The target is a cytochrome P460 domain-containing protein from a Planctomycetota bacterium: MSEAVKVEMEIPDIEKMAHELWNKMQSENYHVNWKMWPGKEACYEGKEPHGAFLTTYVNTAAHEVIMQKKEKMPPGAIIIKENYMPDKNIASITVMHKIEGFAPDAFDWFWVKFAPNGKVMTEEKDGKTITLAGKVAGCIECHGKQTSNDYIFTSPLKLEHMY
The starting binder is a nanobody, numbered here sequentially along the chain shown: QVQLQESGGGLVQAGGSLRLSCKASGIIFRINRMTWYRQAPGKERELVALIFINGATYTVDSVKGRFTISRDNVQNTVYLEMNNLKPEDTAVYYCNAFILAEGRHYWGQGTQVTVSS
Every structure below was computed rather than measured, and wherever this text speaks of binding, it is reporting a computational prediction.

## Variant 1: glycine 103 to asparagine

Following the swap of glycine 103 to asparagine, the binder–target complex showed badly impaired predicted binding, so the starting design remained the parent. Gly103 sits in the binder's CDR3, where it only grazed the target's Ala42, a loop residue. The model could not place Asn103 with any confidence, so there are no new contacts to read. Glycine has no side chain, and a plausible inference is that this spot had little room for a larger, polar one.

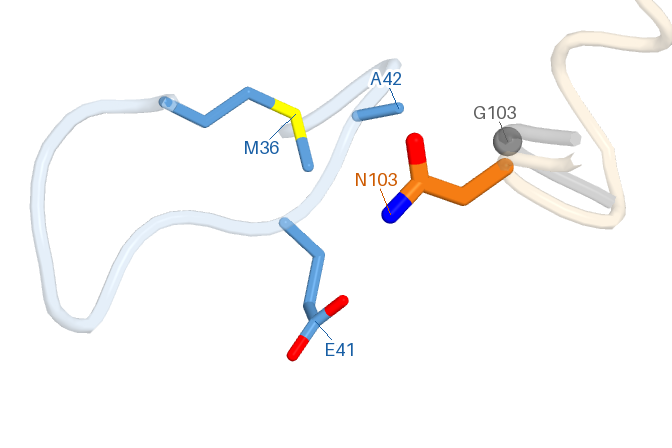
Glycine 103 to asparagine, with the old side chain in gray, the new one in orange and the target's Met36, Glu41 and Ala42 in blue. These views use one predicted model apiece and draw its polar contacts as dashes; the description keeps to bonds found in a majority of the models.

## Variant 2: phenylalanine 52 to methionine, glycine 103 to glutamine

The double mutant carrying phenylalanine 52 to methionine and glycine 103 to glutamine should bind the target far less avidly than the parent, according to the predictions, and it was dropped. In the parent, Phe52 of CDR2 lay against the target's Ile90 and Pro116, two nonpolar loop and strand neighbors, while Gly103 made only slight contact with Ala42. Neither new side chain settled into a reliable position. Methionine is nonpolar but lacks an aromatic ring, which may have mattered; because both swaps came together, the loss cannot be assigned to either.

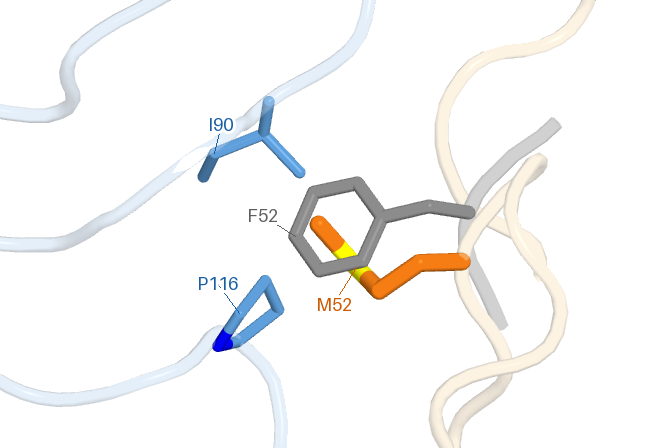
Phenylalanine 52 to methionine, beside the target's Ile90 and Pro116.

## Variant 3: asparagine 32 to histidine

The swap of asparagine 32 to histidine weakened predicted binding to the target, a plain loss rather than a drastic one, and the parent stayed as it was. Asn32, in the binder's CDR1, had touched the target's Lys88 only lightly. His32 instead rested against Tyr84, a strand residue of the target. That looks like a gain, since two aromatic rings can stack favorably, so the contacts do not explain the poorer result.

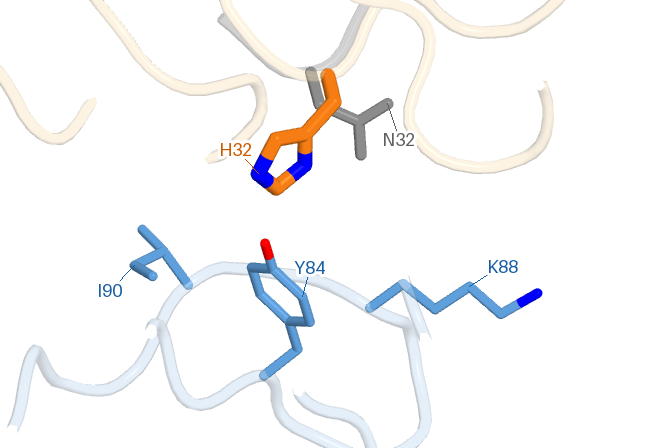
Asparagine 32 to histidine, near the target's Tyr84, Lys88 and Ile90.

## Variant 4: alanine 101 to aspartate

Predicted binding strength for the alanine 101 to aspartate variant seemed much higher than for the parent, and this design became the new parent. Ala101, in CDR3, had no steady contact with the target. Asp101 formed a salt bridge with the target's Lys88, and the neighboring Leu100 of the binder also came to lie against that lysine. The likely reason is charge: a negative side chain now faced a positive one that the starting design had left without a partner at this position.

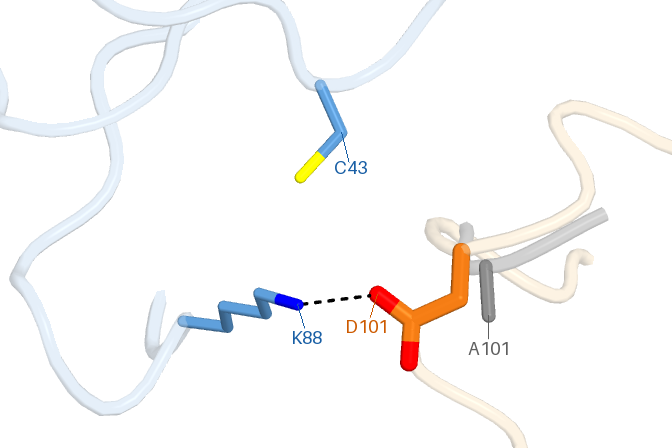
Alanine 101 to aspartate, near the target's Cys43 and Lys88.

## Variant 5: asparagine 32 to histidine, phenylalanine 52 to tyrosine

With asparagine 32 to histidine and phenylalanine 52 to tyrosine introduced together, the predicted affinity of the binder for the target rose plainly, and both swaps were carried forward alongside Asp101. In the parent, the side chain of Asn32 hydrogen-bonded to the backbone of the target's Lys88; His32 gave that up and lay against Tyr84. Tyr52 kept the contacts of Phe52 with Ile90 and Pro116. Elsewhere, the binder's Leu47 gained contact with Gln26, while Leu100 lost its contact with Lys88.

Tyrosine keeps the aromatic ring and adds a hydroxyl group, which may suit a partly exposed site. Histidine 32 had done worse alone in the starting design, but here both its partner and its background differed, so the gain belongs to the pair.

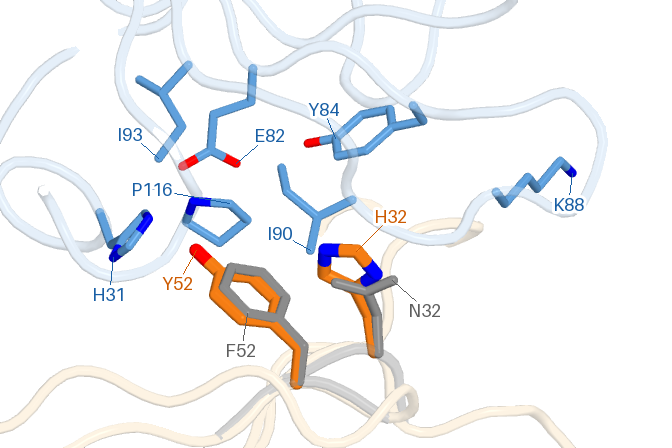
Phenylalanine 52 to tyrosine and asparagine 32 to histidine, among the target's His31, Glu82, Tyr84, Lys88, Ile90, Ile93 and Pro116.

## Variant 6: arginine 33 to glycine, phenylalanine 98 to histidine

Under arginine 33 to glycine and phenylalanine 98 to histidine, the interface with the target was predicted to become much weaker, and the parent was kept. Arg33, in CDR1, had been doing a great deal: it formed a salt bridge with the target's Glu82, and both hydrogen-bonded to and lay against His31. Phe98, in CDR3, brushed Met36, Ala42 and Tyr57. Neither replacement took up a trustworthy position. Glycine cannot supply the lost charge, which probably contributed, though the pair leaves the share of each swap unknown.

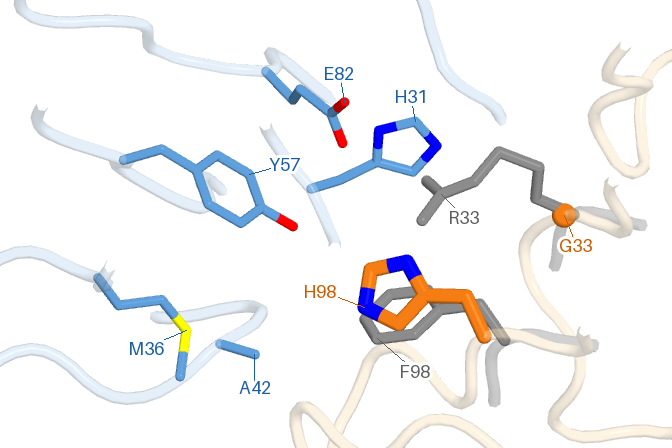
Arginine 33 to glycine and phenylalanine 98 to histidine, near the target's His31, Met36, Ala42, Tyr57 and Glu82.

## Variant 7: asparagine 54 to arginine

Following the swap of asparagine 54 to arginine, the binder–target complex showed severely impaired predicted binding, and the parent stood. Asn54, in CDR2, had rested against the target's Asn89. Arg54 kept that contact and added a salt bridge with Asp87; His32 also gained a hydrogen bond to the backbone of Lys88, and Ile53 reached Asn89. Against this, the binder's Arg30 lost its hydrogen bond to Asn89, and Leu47 lost contact with Gln26. A larger side chain at 54 may have disturbed its neighbors, at a cost the new salt bridge did not repay.

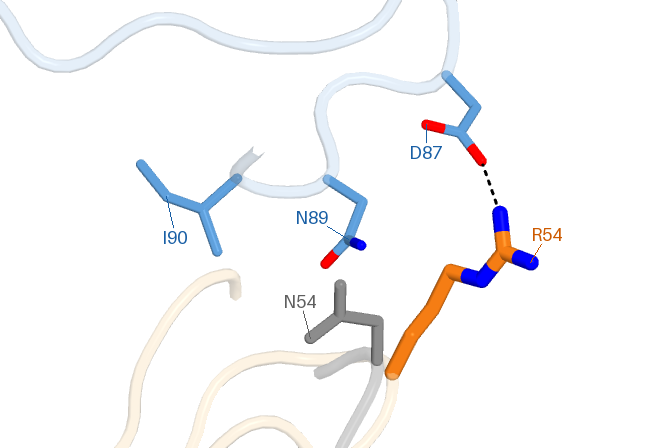
Asparagine 54 to arginine, beside the target's Asp87, Asn89 and Ile90.

## Variant 8: asparagine 54 to tyrosine

The asparagine 54 to tyrosine mutant should bind the target less avidly than the parent, the predictions said, though the drop was smaller than with arginine. Tyr54 lay against both Asp87 and Asn89 of the target, more than Asn54 had reached. Yet the same two contacts disappeared: Arg30 with Asn89, and Leu47 with Gln26. Arg30 also ended up close to Lys88, another positive charge. As with arginine, size is the likeliest problem, here perhaps compounded by that repulsion.

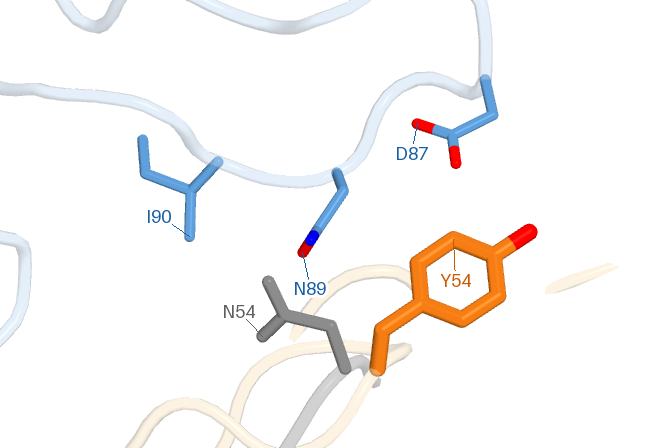
Asparagine 54 to tyrosine, beside the target's Asp87, Asn89 and Ile90.

## Variant 9: tyrosine 58 to phenylalanine, phenylalanine 98 to tryptophan

The combination of tyrosine 58 to phenylalanine and phenylalanine 98 to tryptophan weakened predicted binding to the target, and neither swap was kept. Tyr58, in CDR2, lay against the target's Trp22, Gln26 and Asn117, and Phe58 held all three. Trp98 made firmer contact with Ala42 than Phe98 had. Leu47 exchanged its contact with Gln26 for a backbone hydrogen bond to Asn29. Phenylalanine lacks tyrosine's hydroxyl and tryptophan is bulkier than phenylalanine, but the contacts do not show which change, if either, was responsible.

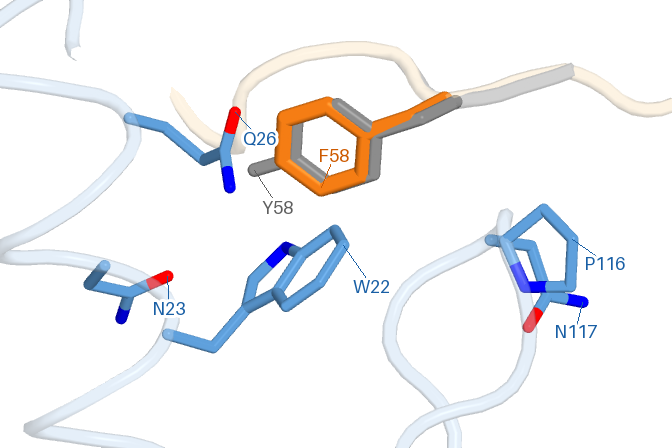
Tyrosine 58 to phenylalanine, among the target's Trp22, Asn23, Gln26, Pro116 and Asn117.

## Variant 10: arginine 33 to valine

Predicted binding strength for the arginine 33 to valine variant seemed far lower than for the parent, which was retained. Val33 still lay against the target's His31, but the hydrogen bond to that histidine and the salt bridge with Glu82 were gone. Tyr52 picked up a hydrogen bond to His31, which evidently did not make up the difference. The inference is that Glu82 needs a positive partner, and a nonpolar side chain cannot be one. This time the swap was made alone, so the loss can be laid to position 33.

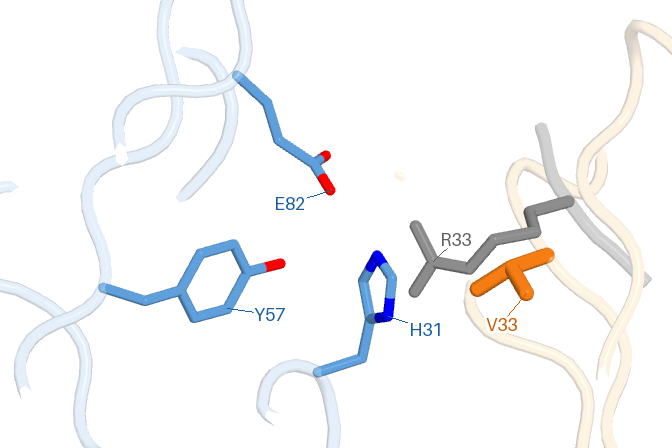
Arginine 33 to valine, near the target's His31, Tyr57 and Glu82.

## Variant 11: threonine 57 to serine

With threonine 57 to serine introduced, the predicted affinity of the binder for the target held about steady, and the parent was left unchanged. Thr57, in CDR2, made only slight contact with the target's Pro116 and Asn117; Ser57 still grazed Asn117. Serine is a smaller side chain with the same hydroxyl group, and a position that does so little at the interface would be expected to tolerate the change.

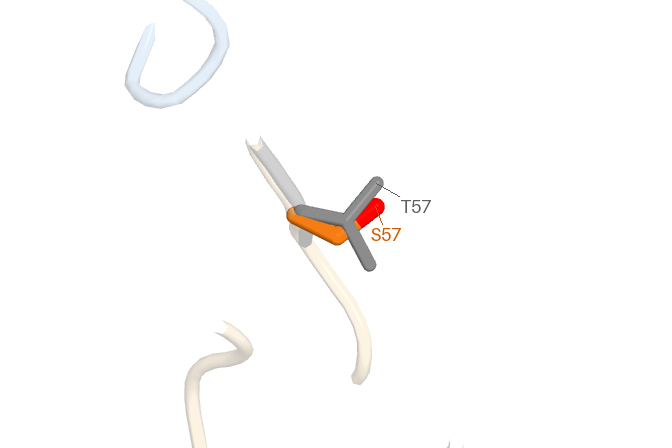
Threonine 57 to serine, where no target residue is close enough to be drawn.

## Variant 12: tyrosine 52 to histidine, tyrosine 58 to glutamate

Under tyrosine 52 to histidine and tyrosine 58 to glutamate, the interface with the target was predicted to become much weaker, so both tyrosines stayed. Tyr52 had covered Ile90 and Pro116, and Tyr58 had covered Trp22, Gln26 and Asn117. Neither new side chain could be placed reliably. Together the swaps removed two large aromatic side chains and put a charge beside a largely uncharged patch, a likely reason for the loss, but the separate effects remain unknown.

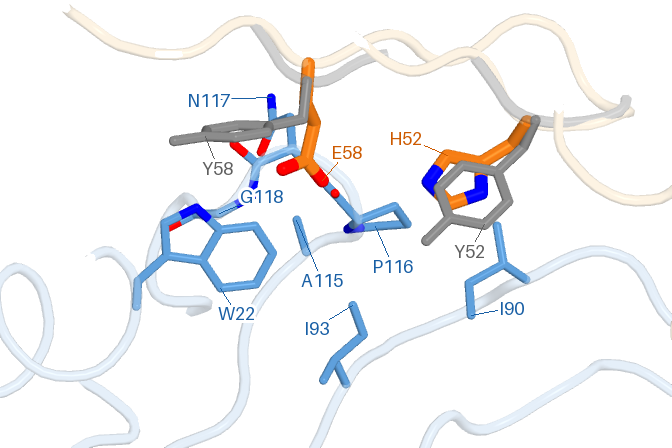
Tyrosine 58 to glutamate and tyrosine 52 to histidine, laid onto the earlier design's pose, with the target's Trp22, Ile90, Ile93, Ala115, Pro116, Asn117 and Gly118.

## Variant 13: isoleucine 53 to asparagine

Following the swap of isoleucine 53 to asparagine, the binder–target complex showed impaired predicted binding, and the parent held its place. Ile53, in CDR2, had touched the target's Asn89 only slightly. Asn53 hydrogen-bonded to Asn89, and the neighboring Asn54 gained a hydrogen bond to the backbone of Ile90. Only Leu47's contact with Gln26 was lost. On contacts alone this might have passed for an improvement, so they do not account for the result.

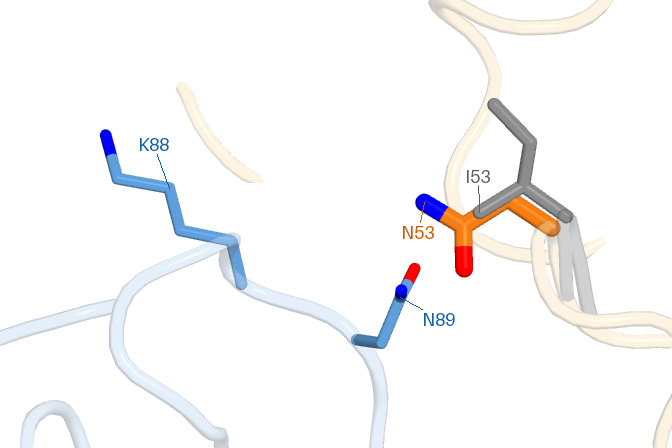
Isoleucine 53 to asparagine, near the target's Lys88 and Asn89.

## Variant 14: aspartate 101 to isoleucine

The aspartate 101 to isoleucine mutant should bind the target far less avidly than the parent, by prediction, and Asp101 was kept. Ile101 still lay against the target's Lys88, but the salt bridge was lost. Asn54 gained a hydrogen bond to the backbone of Ile90, without rescuing the design. This mirrors the earlier gain from alanine to aspartate and supports the same inference: at this position Lys88 calls for a negative charge, and nonpolar contact is a poor substitute.

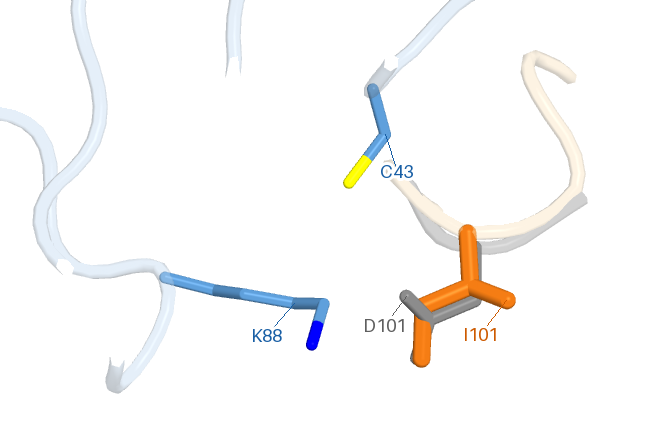
Aspartate 101 to isoleucine, near the target's Cys43 and Lys88.

## Variant 15: asparagine 54 to histidine, glycine 103 to alanine

The pairing of asparagine 54 to histidine with glycine 103 to alanine greatly weakened predicted binding to the target, and the parent was kept. His54 still lay against Asn89, and Ala103 gained contact with the target's Met36. His32 also hydrogen-bonded to the backbone of Lys88. But Arg30 again lost its hydrogen bond to Asn89, and Leu47 its contact with Gln26, as with arginine and tyrosine at 54. Bulk at 54 is again a reasonable suspect, though the swap at 103 may share the blame.

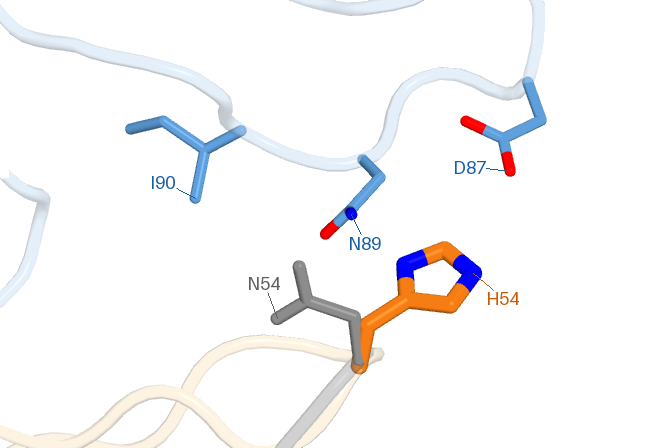
Asparagine 54 to histidine, beside the target's Asp87, Asn89 and Ile90.

## Variant 16: threonine 57 to arginine

Predicted binding strength for the threonine 57 to arginine variant seemed about level with that of the parent, which was not replaced. Arg57 merely grazed the target's Asn117, much as Ser57 had. Even a long, positively charged side chain found no firm partner here, which fits a position at the margin of the interface.

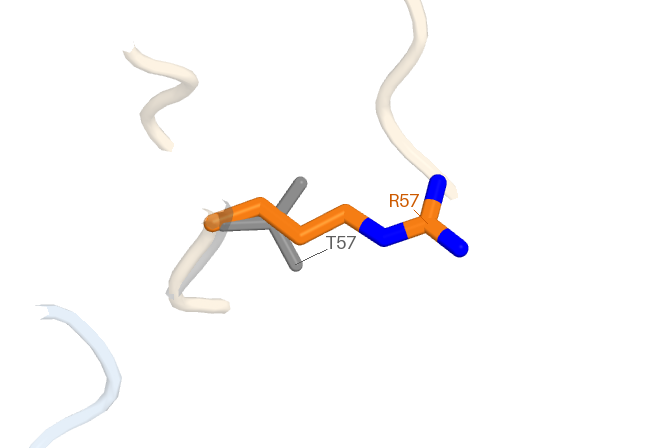
Threonine 57 to arginine, where no target residue is close enough to be drawn.

## The final design

The best design overall was the parent that emerged from variant 5, carrying Asp101, His32 and Tyr52. It was predicted to bind far better than the starting nanobody, with a confidently modeled interface: QVQLQESGGGLVQAGGSLRLSCKASGIIFRIHRMTWYRQAPGKERELVALIYINGATYTVDSVKGRFTISRDNVQNTVYLEMNNLKPEDTAVYYCNAFILDEGRHYWGQGTQVTVSS

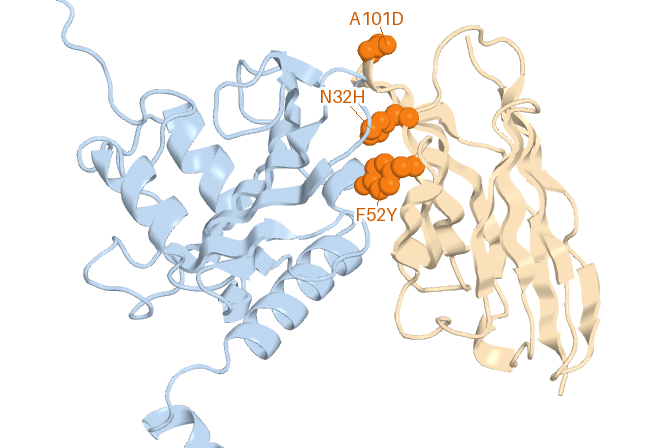
The whole final complex, with the target in pale blue, the binder in pale orange and the side chains that differ from the start as orange spheres.

## What this target wants from a binder

The predictions favor a binder that answers the target's charges. Position 101 should carry a negative side chain to meet Lys88: aspartate did far better than alanine, and isoleucine did far worse than aspartate. Position 33 should keep its arginine, which pairs with Glu82 and His31; valine alone was costly, and glycine failed as part of a pair.

In CDR2, large aromatic side chains appear to suit positions 52 and 58, where they cover Ile90 and Pro116, and Trp22, Gln26 and Asn117. Tyrosine at 52 is the favored choice, but every swap at these two positions came with another, so this lesson is tentative. So is histidine at 32, which lost ground alone in the starting design and was part of a gain later.

Position 54 favors the compact asparagine. Arginine and tyrosine both did worse, even with added contacts, and histidine did worse alongside another swap. Isoleucine is the better choice at 53. Glycine is the safest at 103: asparagine alone was very damaging, and glutamine and alanine each appeared in losing pairs. Phenylalanine at 98 is best left alone, though its replacements were never tested singly. Position 57 seems tolerant, accepting serine or arginine with little change.

The broader caution is that a new contact is not automatically a gain. Several variants added hydrogen bonds, or even a salt bridge, and were still predicted to bind less well, so a swap should be judged by what it disturbs as well as by what it adds.